User: The site on this target, Fibrinogen C domain-containing protein 1-like from jawed vertebrates, is mostly loops, with charged and polar groups scattered among aromatic rings. How can a 67-residue minibinder cover such a surface and make up for the water it displaces?

Target sequence: MIVASEESNSEKHSSILSTMLSSSRPRDCSDIYASGQREDGIYSVFPTHYPAGFQVYCDMSTDGGGWTVIQRREDGSVNFFREWDSYREGFGKITGEYWLGKLWLKQIHALSIQGNYELRIDLEDFENSTAFAQYGVFGVGLFSVDPEDDGYPLTIADYTGTAGDSLLKHNGMKFTTKDRDNDHSENNCASFYHGAWWYRNCHTSNLNGQYLRGQHTSYADGIEWSSWTGWQYSLKFTEMKIRPTRDERESK

Starting binder: GERERRQRQMDELEEIRDAAGEVFMRAIRRVRAENGDSPEGQRRRAALQQRMTAINDEVDRRIAALQ

This is the structural model for those sequences.
């Protein structure tokens, strides 16, 4: 008589629990919405290429819901002038200002490669006016063998919205931080404009810029969306969010 | 065709904006090296920023006219 049965039973219980957890593993906020959830809030998602999962904020109410929020600005409480490792690891608070960064360099990439995604950006100024930009093509490192080595290049196209386009110029650009210069300028754009972005030389939008609370005298280093509020107005609220395209959602 | 011509014109305007931005950034760095944060440095940087704003406004106007 051998004592192997107790380990075998423990392995079966662990396997059953793992199977149950696996069978309720939404890949993004769109899957959670499709399952019947209608409340904005924090949920766990498990992208195909990141099965360990992570927590995200889901916007279940805007334009039919199912949005996975990847960035938010609202009160200036979080410092966004940070180095590459912070943007890779993520920072801030999911219930406030944050960059979905631990997930951004691996997990926004993981989200964006599991299907065809669209990007929405909601904006608000200090007069409480709102606008949005939406892009029918969005991805980060979509064609990279190693997106970290490639600098997480942006794929963006197909603008619609009320804010005007301030992101299509950045298509194909790599992400730049003050300590990792991947832009097309002789200067580090992140150092000059106090942010982190898919800079060119340098930008038409700077949503990870300084929270300067409206009109400011410095040039283009605030939270700018140039086609809407210009180059010297730092916005009150921004929210960047992604969702599978309508065609992708309907093909399921 | 006409759509392709308009797109080339918009791309050329964006190239002008980019070139002006590089000149602006070099000028700002020179003022900081020469004058620091002195009142003269502040005045010179403000003038450079006003000129860059004017260039951006003109490019935006011309792009809008092409659409």
């Amino acid at each position: 008589m051998i004592v192997a049965s107790e380990e075998s039973n423990s392995e079966k219980h662990s396997s059953i629990l793992s199977t149950m957890l696996s069978s309720s593993r939404p890949r993004d906020c769109s899957d959670i919405y499709a399952s019947g959830q209608r409340e904005d809030g924090i949920y766990s998602v498990f992208p195909t290429h990141y099965p360990a999962g992570f927590q995200v904020y889901c916007d279940m109410s805007t334009d039919g819901g199912g949005w996975t929020v990847i960035q938010r600005r609202e009160d200036g409480s979080v410092n966004f002038f940070r180095e590459w490792d912070s943007y890779r690891e993520g920072f801030g608070k999911i219930t406030g200002e944050y960059w979905l960064g631990k997930l951004w360099l691996k997990q926004i990439h993981a989200l964006s490669i599991q299907g065809n995604y669209e990007l929405r950006i909601d904006l608000e100024d200090f007069e409480n006016s709102t606008a949005f930009a939406q892009y029918g093509v969005f991805g980060v490192g979509l064609f990279s063998v190693d997106p970290e080595d490639d600098g997480y290049p942006l794929t963006i196209a197909d603008y619609t919205g009320t804010a005007g386009d301030s992101l299509l110029k950045h298509n194909g650009m790599k992400f730049t931080t003050k300590d990792r210069d991947n832009d097309h300028s002789e200067n580090n754009c992140a150092s000059f404009y106090h942010g982190a972005w898919w800079y060119r030389n340098c930008h038409t939008s700077n949503l990870n810029g300084q929270y300067l609370r409206g009109q400011h005298t410095s040039y283009a280093d605030g939270i700018e969306w140039s086609s809407w509020t210009g180059w010297q107005y730092s916005l009150k609220f921004t929210e960047m969010k992604i969702r599978p395209t309508r065609d992708e959602r309907e093909s399921k | 065709g006409e759509r392709e011509r308009r797109q080339r014109q918009m791309d050329e305007l964006e190239e002008i904006r980019d070139a002006a931005g590089e000149v602006f950034m070099r000028a700002i760095r020179r003022v900081r090296a020469e004058n620091g944060d002195s009142p003269e440095g502040q005045r010179r940087r403000a003038a450079l920023q006003q000129r860059m704003t004017a260039i951006n406004d003109e490019v935006d106007r011309r792009i809008a006219a092409l659409q």

Advisor: Polar groups that lose water generally need new partners, while rings need a close-fitting surface. We can examine that balance by comparing each candidate with the current lead, the best design so far. All structures and binding effects here come from computation, not from measurement.

User: What does F to M at position 24 do?

Advisor: F24 is on the binder's first helix, with unknown contacts because the starting design cannot be placed reliably on the target. The substitution is expected to reduce affinity. This candidate has no dependable placement either, so contacts cannot explain the result. The starting design remains the current lead.

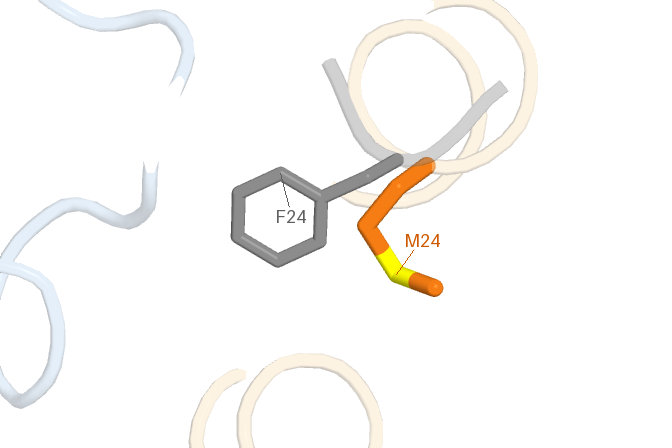
F to M at position 24, with the old binder laid onto the new pose: the old side chain is gray, the new one orange, and target residues, blue in close-ups, are too distant to appear. These views use one predicted model apiece and draw its polar contacts as dashes; the text follows the consensus of the predictions, so the two can differ.

User: And Q to S at position 49?

Advisor: Q49, on the second helix, likewise has no contacts that can be trusted. Predicted binding is improved. The binder now adopts a defined pose, with S49 against target Y219, perhaps because a shorter side chain lets the helix approach that loop. This candidate becomes the current lead.

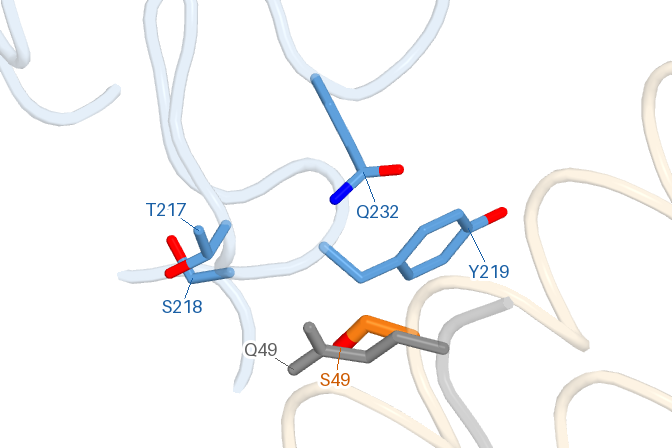
Q to S at position 49, beside target T217, S218, Y219 and Q232.

User: What about D to E at position 57?

Advisor: D57, further along the second helix, makes no consistent contact with the target. The substitution is expected to enhance affinity. E57 only grazes target W231, but binder S49 gains a hydrogen bond to the backbone of target Y219. The benefit may be indirect, since glutamate generally suits a helix better than aspartate. E57 is carried forward with S49.

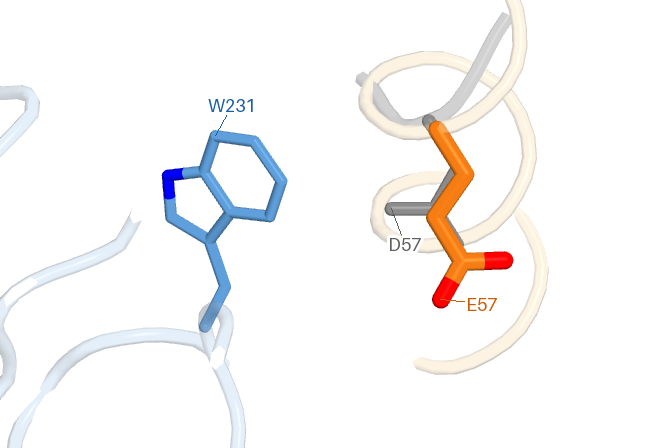
D to E at position 57, near target W231.

User: How does E to S at position 22 fare?

Advisor: E22, on the first helix, rests against target S185 and hydrogen bonds to it, despite the nearby negative charge of target E186. Predicted binding is weaker with serine. S22 bonds to target N201 instead, and binder D18 loses its salt bridge to target K169. Serine may be too short to preserve the original arrangement, so E22 stays.

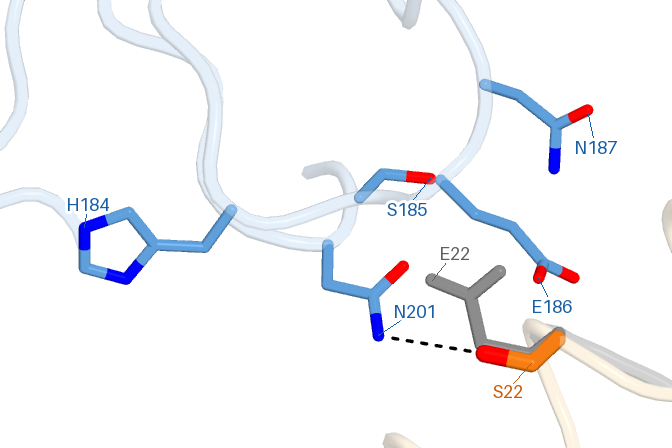
E to S at position 22, with target S185, E186 and N201.

User: Suppose the substitution is S to K at position 49.

Advisor: S49 lies against target Y219 and bonds to its backbone. Lysine is predicted to be severely damaging. No reliable pose emerges, so any reason is tentative, but a long, charged side chain probably fits poorly where serine sits so near the loop. The current lead keeps S49.

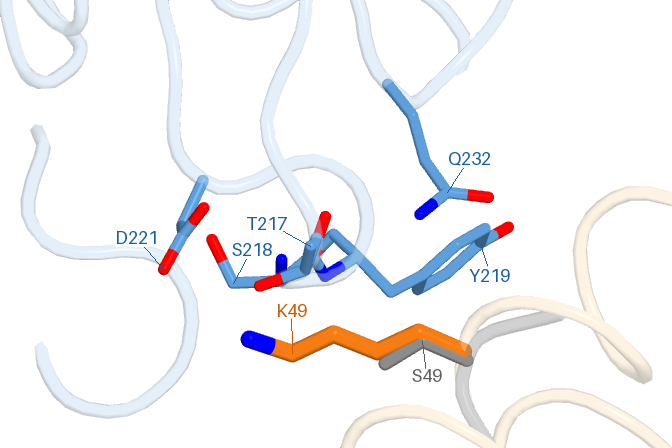
S to K at position 49, laid onto the earlier pose near target S218, Y219 and D221.

User: What happens with N to I at position 56?

Advisor: N56, on the second helix, hydrogen bonds to target Y219 and touches target W231. Predicted binding is essentially unchanged. I56 keeps the W231 contact without the hydrogen bond. Elsewhere, binder S49 gains contact with target S218, while binder D18 loses its salt bridge to target K169. The gains and losses may cancel, and the substitution is not adopted.

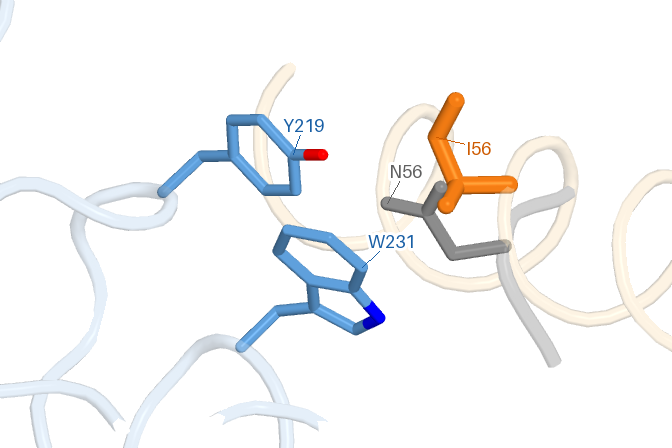
N to I at position 56, beside target Y219 and W231.

User: And D to Q at position 18?

Advisor: D18, on the first helix, forms salt bridges with target K169 and R200 and leans on target N201. The substitution is expected to reduce affinity sharply. The candidate cannot be positioned with confidence, plausibly because a neutral amide cannot replace a carboxylate paired with two positive groups. D18 is retained.

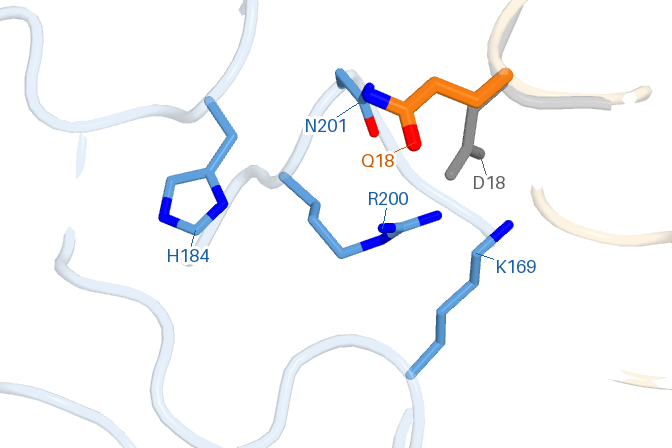
D to Q at position 18, laid onto the earlier pose near target K169, R200 and N201.

User: What does E to W at position 22 give?

Advisor: It removes the glutamate that touches and hydrogen bonds to target S185. Predicted binding is much weaker, and the binder's placement becomes uncertain. A bulky indole may be hard to accommodate against this polar loop. The current lead stands.

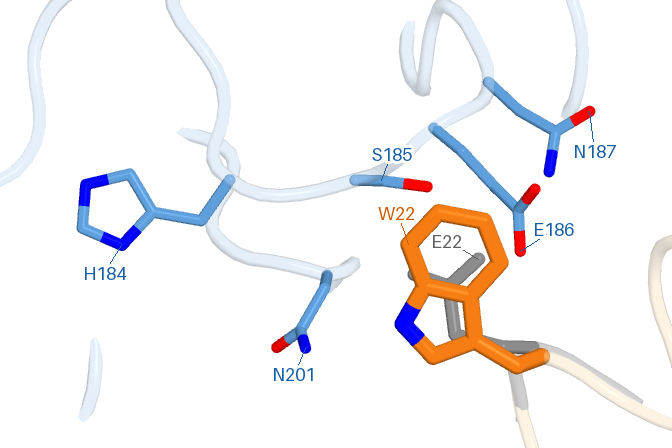
E to W at position 22, laid onto the earlier pose near target H184, S185 and E186.

User: How about E to Q at position 22?

Advisor: Glutamine is about the size of E22, which bonds to target S185 and sits near the like charge of target E186. The substitution is expected to hurt. Q22 settles against target N201, and binder M25 loses contact with target Y193. All three replacements suggest that glutamate's fit with S185 matters more than any repulsion from E186, so E22 remains.

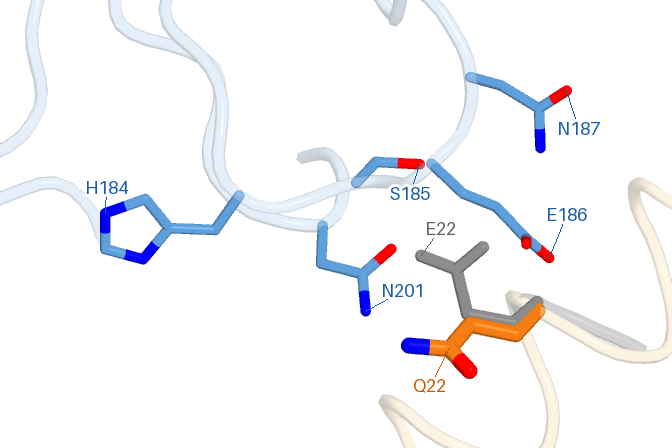
E to Q at position 22, with target S185, E186 and N201.

User: What follows from N to S at position 56?

Advisor: N56 supplies a hydrogen bond to target Y219 and contact with target W231. With serine, predicted binding is much stronger. S56 keeps the hydrogen bond and fits against both rings. Three other binder residues gain contacts: R17 with target W231, S49 with target S218, and T53 with target Q232. A smaller polar side chain probably lets the helices settle closer. This candidate becomes the current lead, carrying S49, S56 and E57.

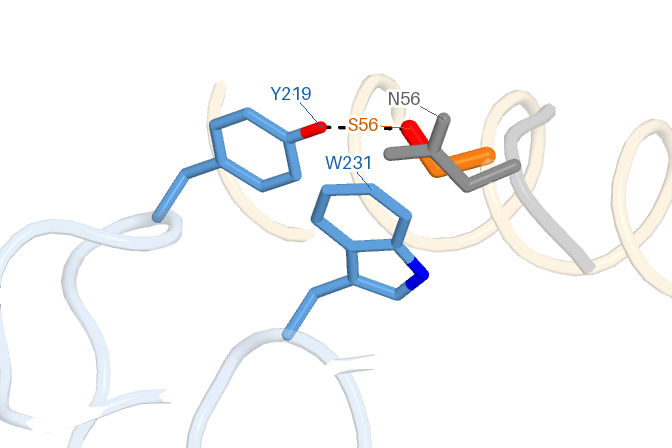
N to S at position 56, beside target Y219 and W231.

User: And R to F at position 29?

Advisor: R29, on the first helix, hydrogen bonds to target N187. Phenylalanine is predicted to be tolerated, with no clear gain. F29 lies against target N187 and F192, so added packing may compensate for the missing bond. The current lead keeps R29.

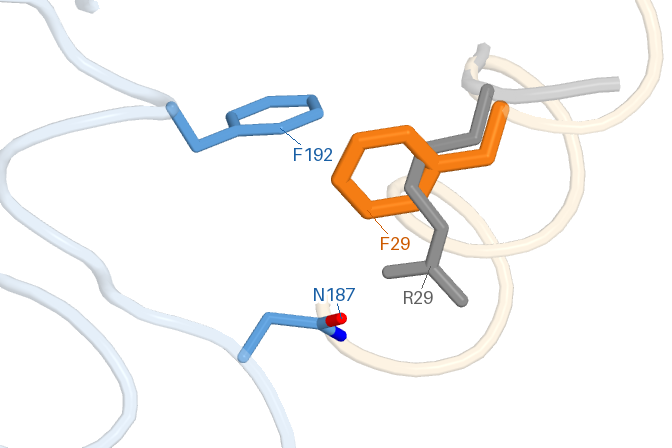
R to F at position 29, beside target N187 and F192.

User: What about R to Q at position 29?

Advisor: This replaces the same arginine, the partner of target N187, with a shorter, neutral residue. Predicted binding is about the same. Q29 merely brushes target F192, which suggests that neither the charge nor the hydrogen bond contributes much here. The substitution is not carried forward.

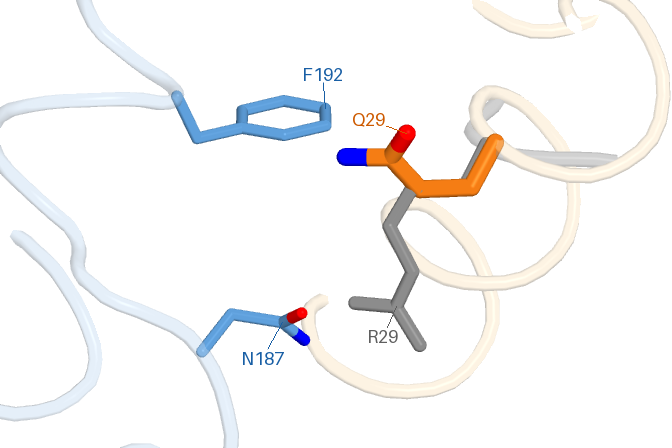
R to Q at position 29, near target N187 and F192.

User: How does F to R at position 24 fare?

Advisor: In the current lead, F24 nestles against target F192 and Y219. Arginine is expected to hurt badly. R24 touches Y219 but not F192, and binder S49 loses its contacts with target S218 and Y219, including the backbone hydrogen bond. Binder R29 picks up contact with F192, apparently too little to compensate. A flexible, charged chain seems a poor partner for these rings, so F24 stays.

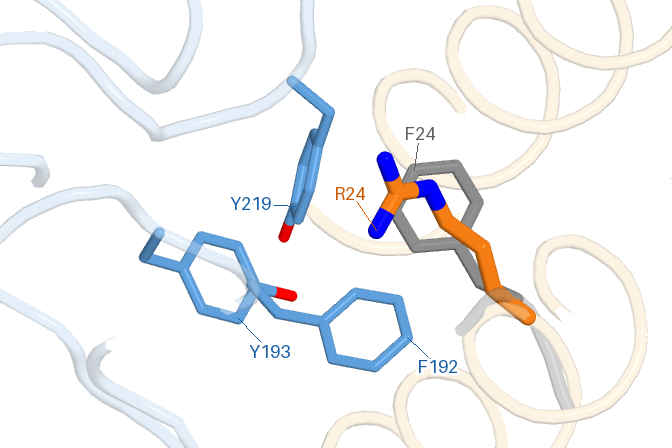
F to R at position 24, with target F192, Y193 and Y219.

User: And F to H at position 24?

Advisor: The phenyl ring that meets target F192 and Y219 gives way to a smaller, more polar ring. Predicted binding is effectively unchanged. H24 keeps both contacts, suggesting that a flat aromatic shape matters more than strong hydrophobicity. The current lead retains F24.

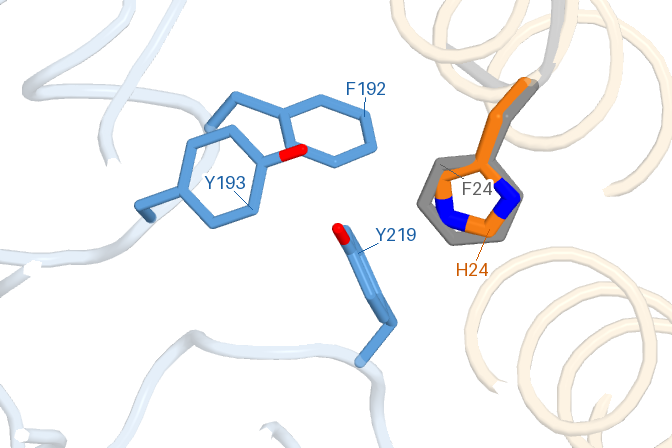
F to H at position 24, with target F192, Y193 and Y219.

User: What happens with D to K at position 18?

Advisor: This reverses the charge of the residue that pairs with target K169 and R200. Predicted binding is greatly reduced, and no trustworthy pose remains. Lysine probably replaces attraction with repulsion, although the glutamine candidate suggests that losing the negative charge is already costly. D18 is kept.

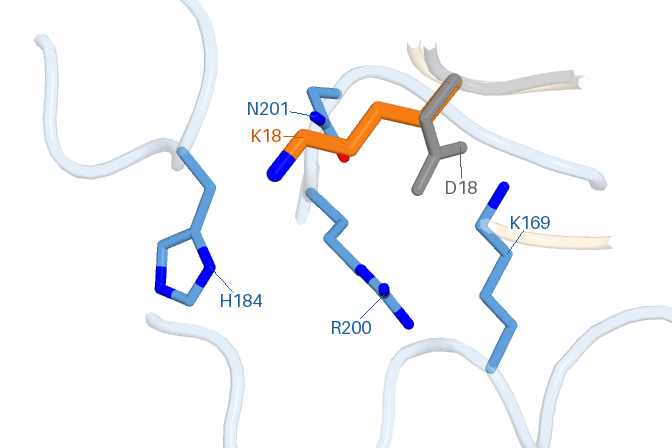
D to K at position 18, laid onto the earlier pose near target K169, R200 and N201.

User: Suppose we take S to I at position 49.

Advisor: S49 now touches target S218 and Y219 and bonds to the latter's backbone. Isoleucine is predicted to be damaging. I49 still touches both residues, but its side chain cannot make that bond, and binder T53 loses its hydrogen bond to target Q232. Together with glutamine and lysine, this points to a need for a small, polar residue. S49 stays.

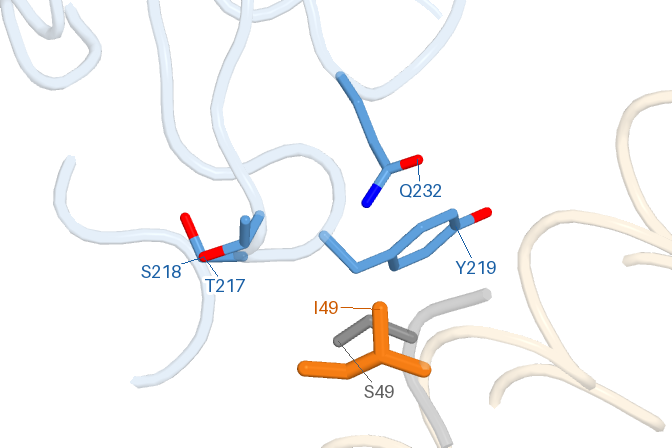
S to I at position 49, beside target S218, Y219 and Q232.

User: What does F to Y at position 24 do?

Advisor: It adds a hydroxyl to the ring lying against target F192 and Y219. The substitution is predicted to be tolerated, without clear benefit, and is not adopted. Y24 preserves both contacts. A ring seems to be what counts, since histidine and tyrosine match phenylalanine, while arginine and, in the starting design, methionine fall short.

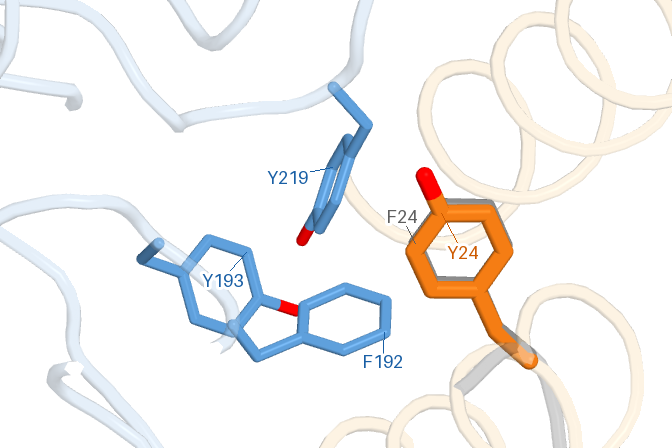
F to Y at position 24, with target F192, Y193 and Y219.

User: And M to Y at position 25?

Advisor: M25, on the first helix, fits against target N187, F192 and C202. Tyrosine is expected to reduce affinity. Y25 keeps the first two contacts but misses C202. Binder E22 also stops packing against target S185, and binder R29 loses its hydrogen bond to target N187. The rigid ring may disturb its neighbors where flexible methionine can adapt, so M25 is retained.

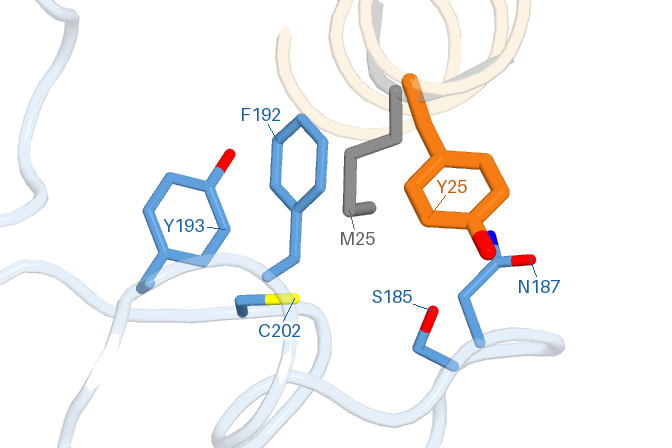
M to Y at position 25, among target S185, N187, F192 and C202.

User: Which candidate ranks best overall?

Advisor: It is the one combining Q to S at position 49, N to S at position 56 and D to E at position 57. Its predicted binding is much stronger than that of the starting design, and its interface is modelled with confidence.

Final binder: GERERRQRQMDELEEIRDAAGEVFMRAIRRVRAENGDSPEGQRRRAALSQRMTAISEEVDRRIAALQ

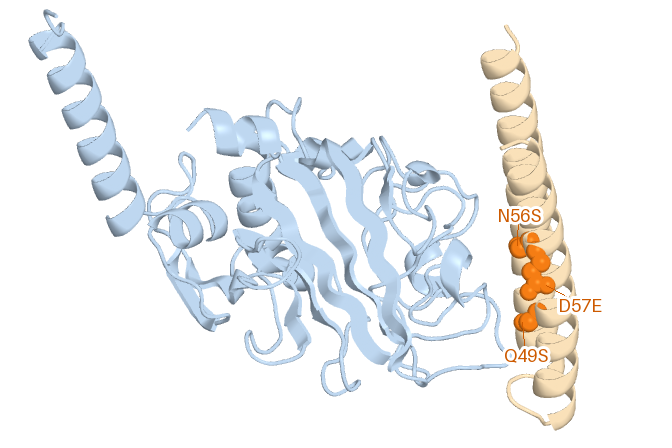
The whole final complex, with the target pale blue, the binder pale orange and the side chains that differ from the start as orange spheres.

User: What does this target want from a binder?

Advisor: On the first helix, the predictions favor a negative charge at position 18, where aspartate pairs with target K169 and R200, and glutamate at 22 to reach target S185. They also favor an aromatic ring at 24 against target F192 and Y219, and flexible methionine at 25 reaching target C202. Binder E14 and R26 add salt bridges to target K169 and E186, respectively, though no substitution tests their value. Position 29 appears permissive.

On the second helix, the predictions favor small, hydrogen-bonding side chains around target Y219, with serine at both 49 and 56. Glutamate is preferred to aspartate at 57, possibly for indirect reasons. The changes expected to hurt are neutralizing or reversing the charge at 18, replacing the glutamate at 22, giving up the ring at 24, and placing tyrosine at 25 or a larger side chain at 49.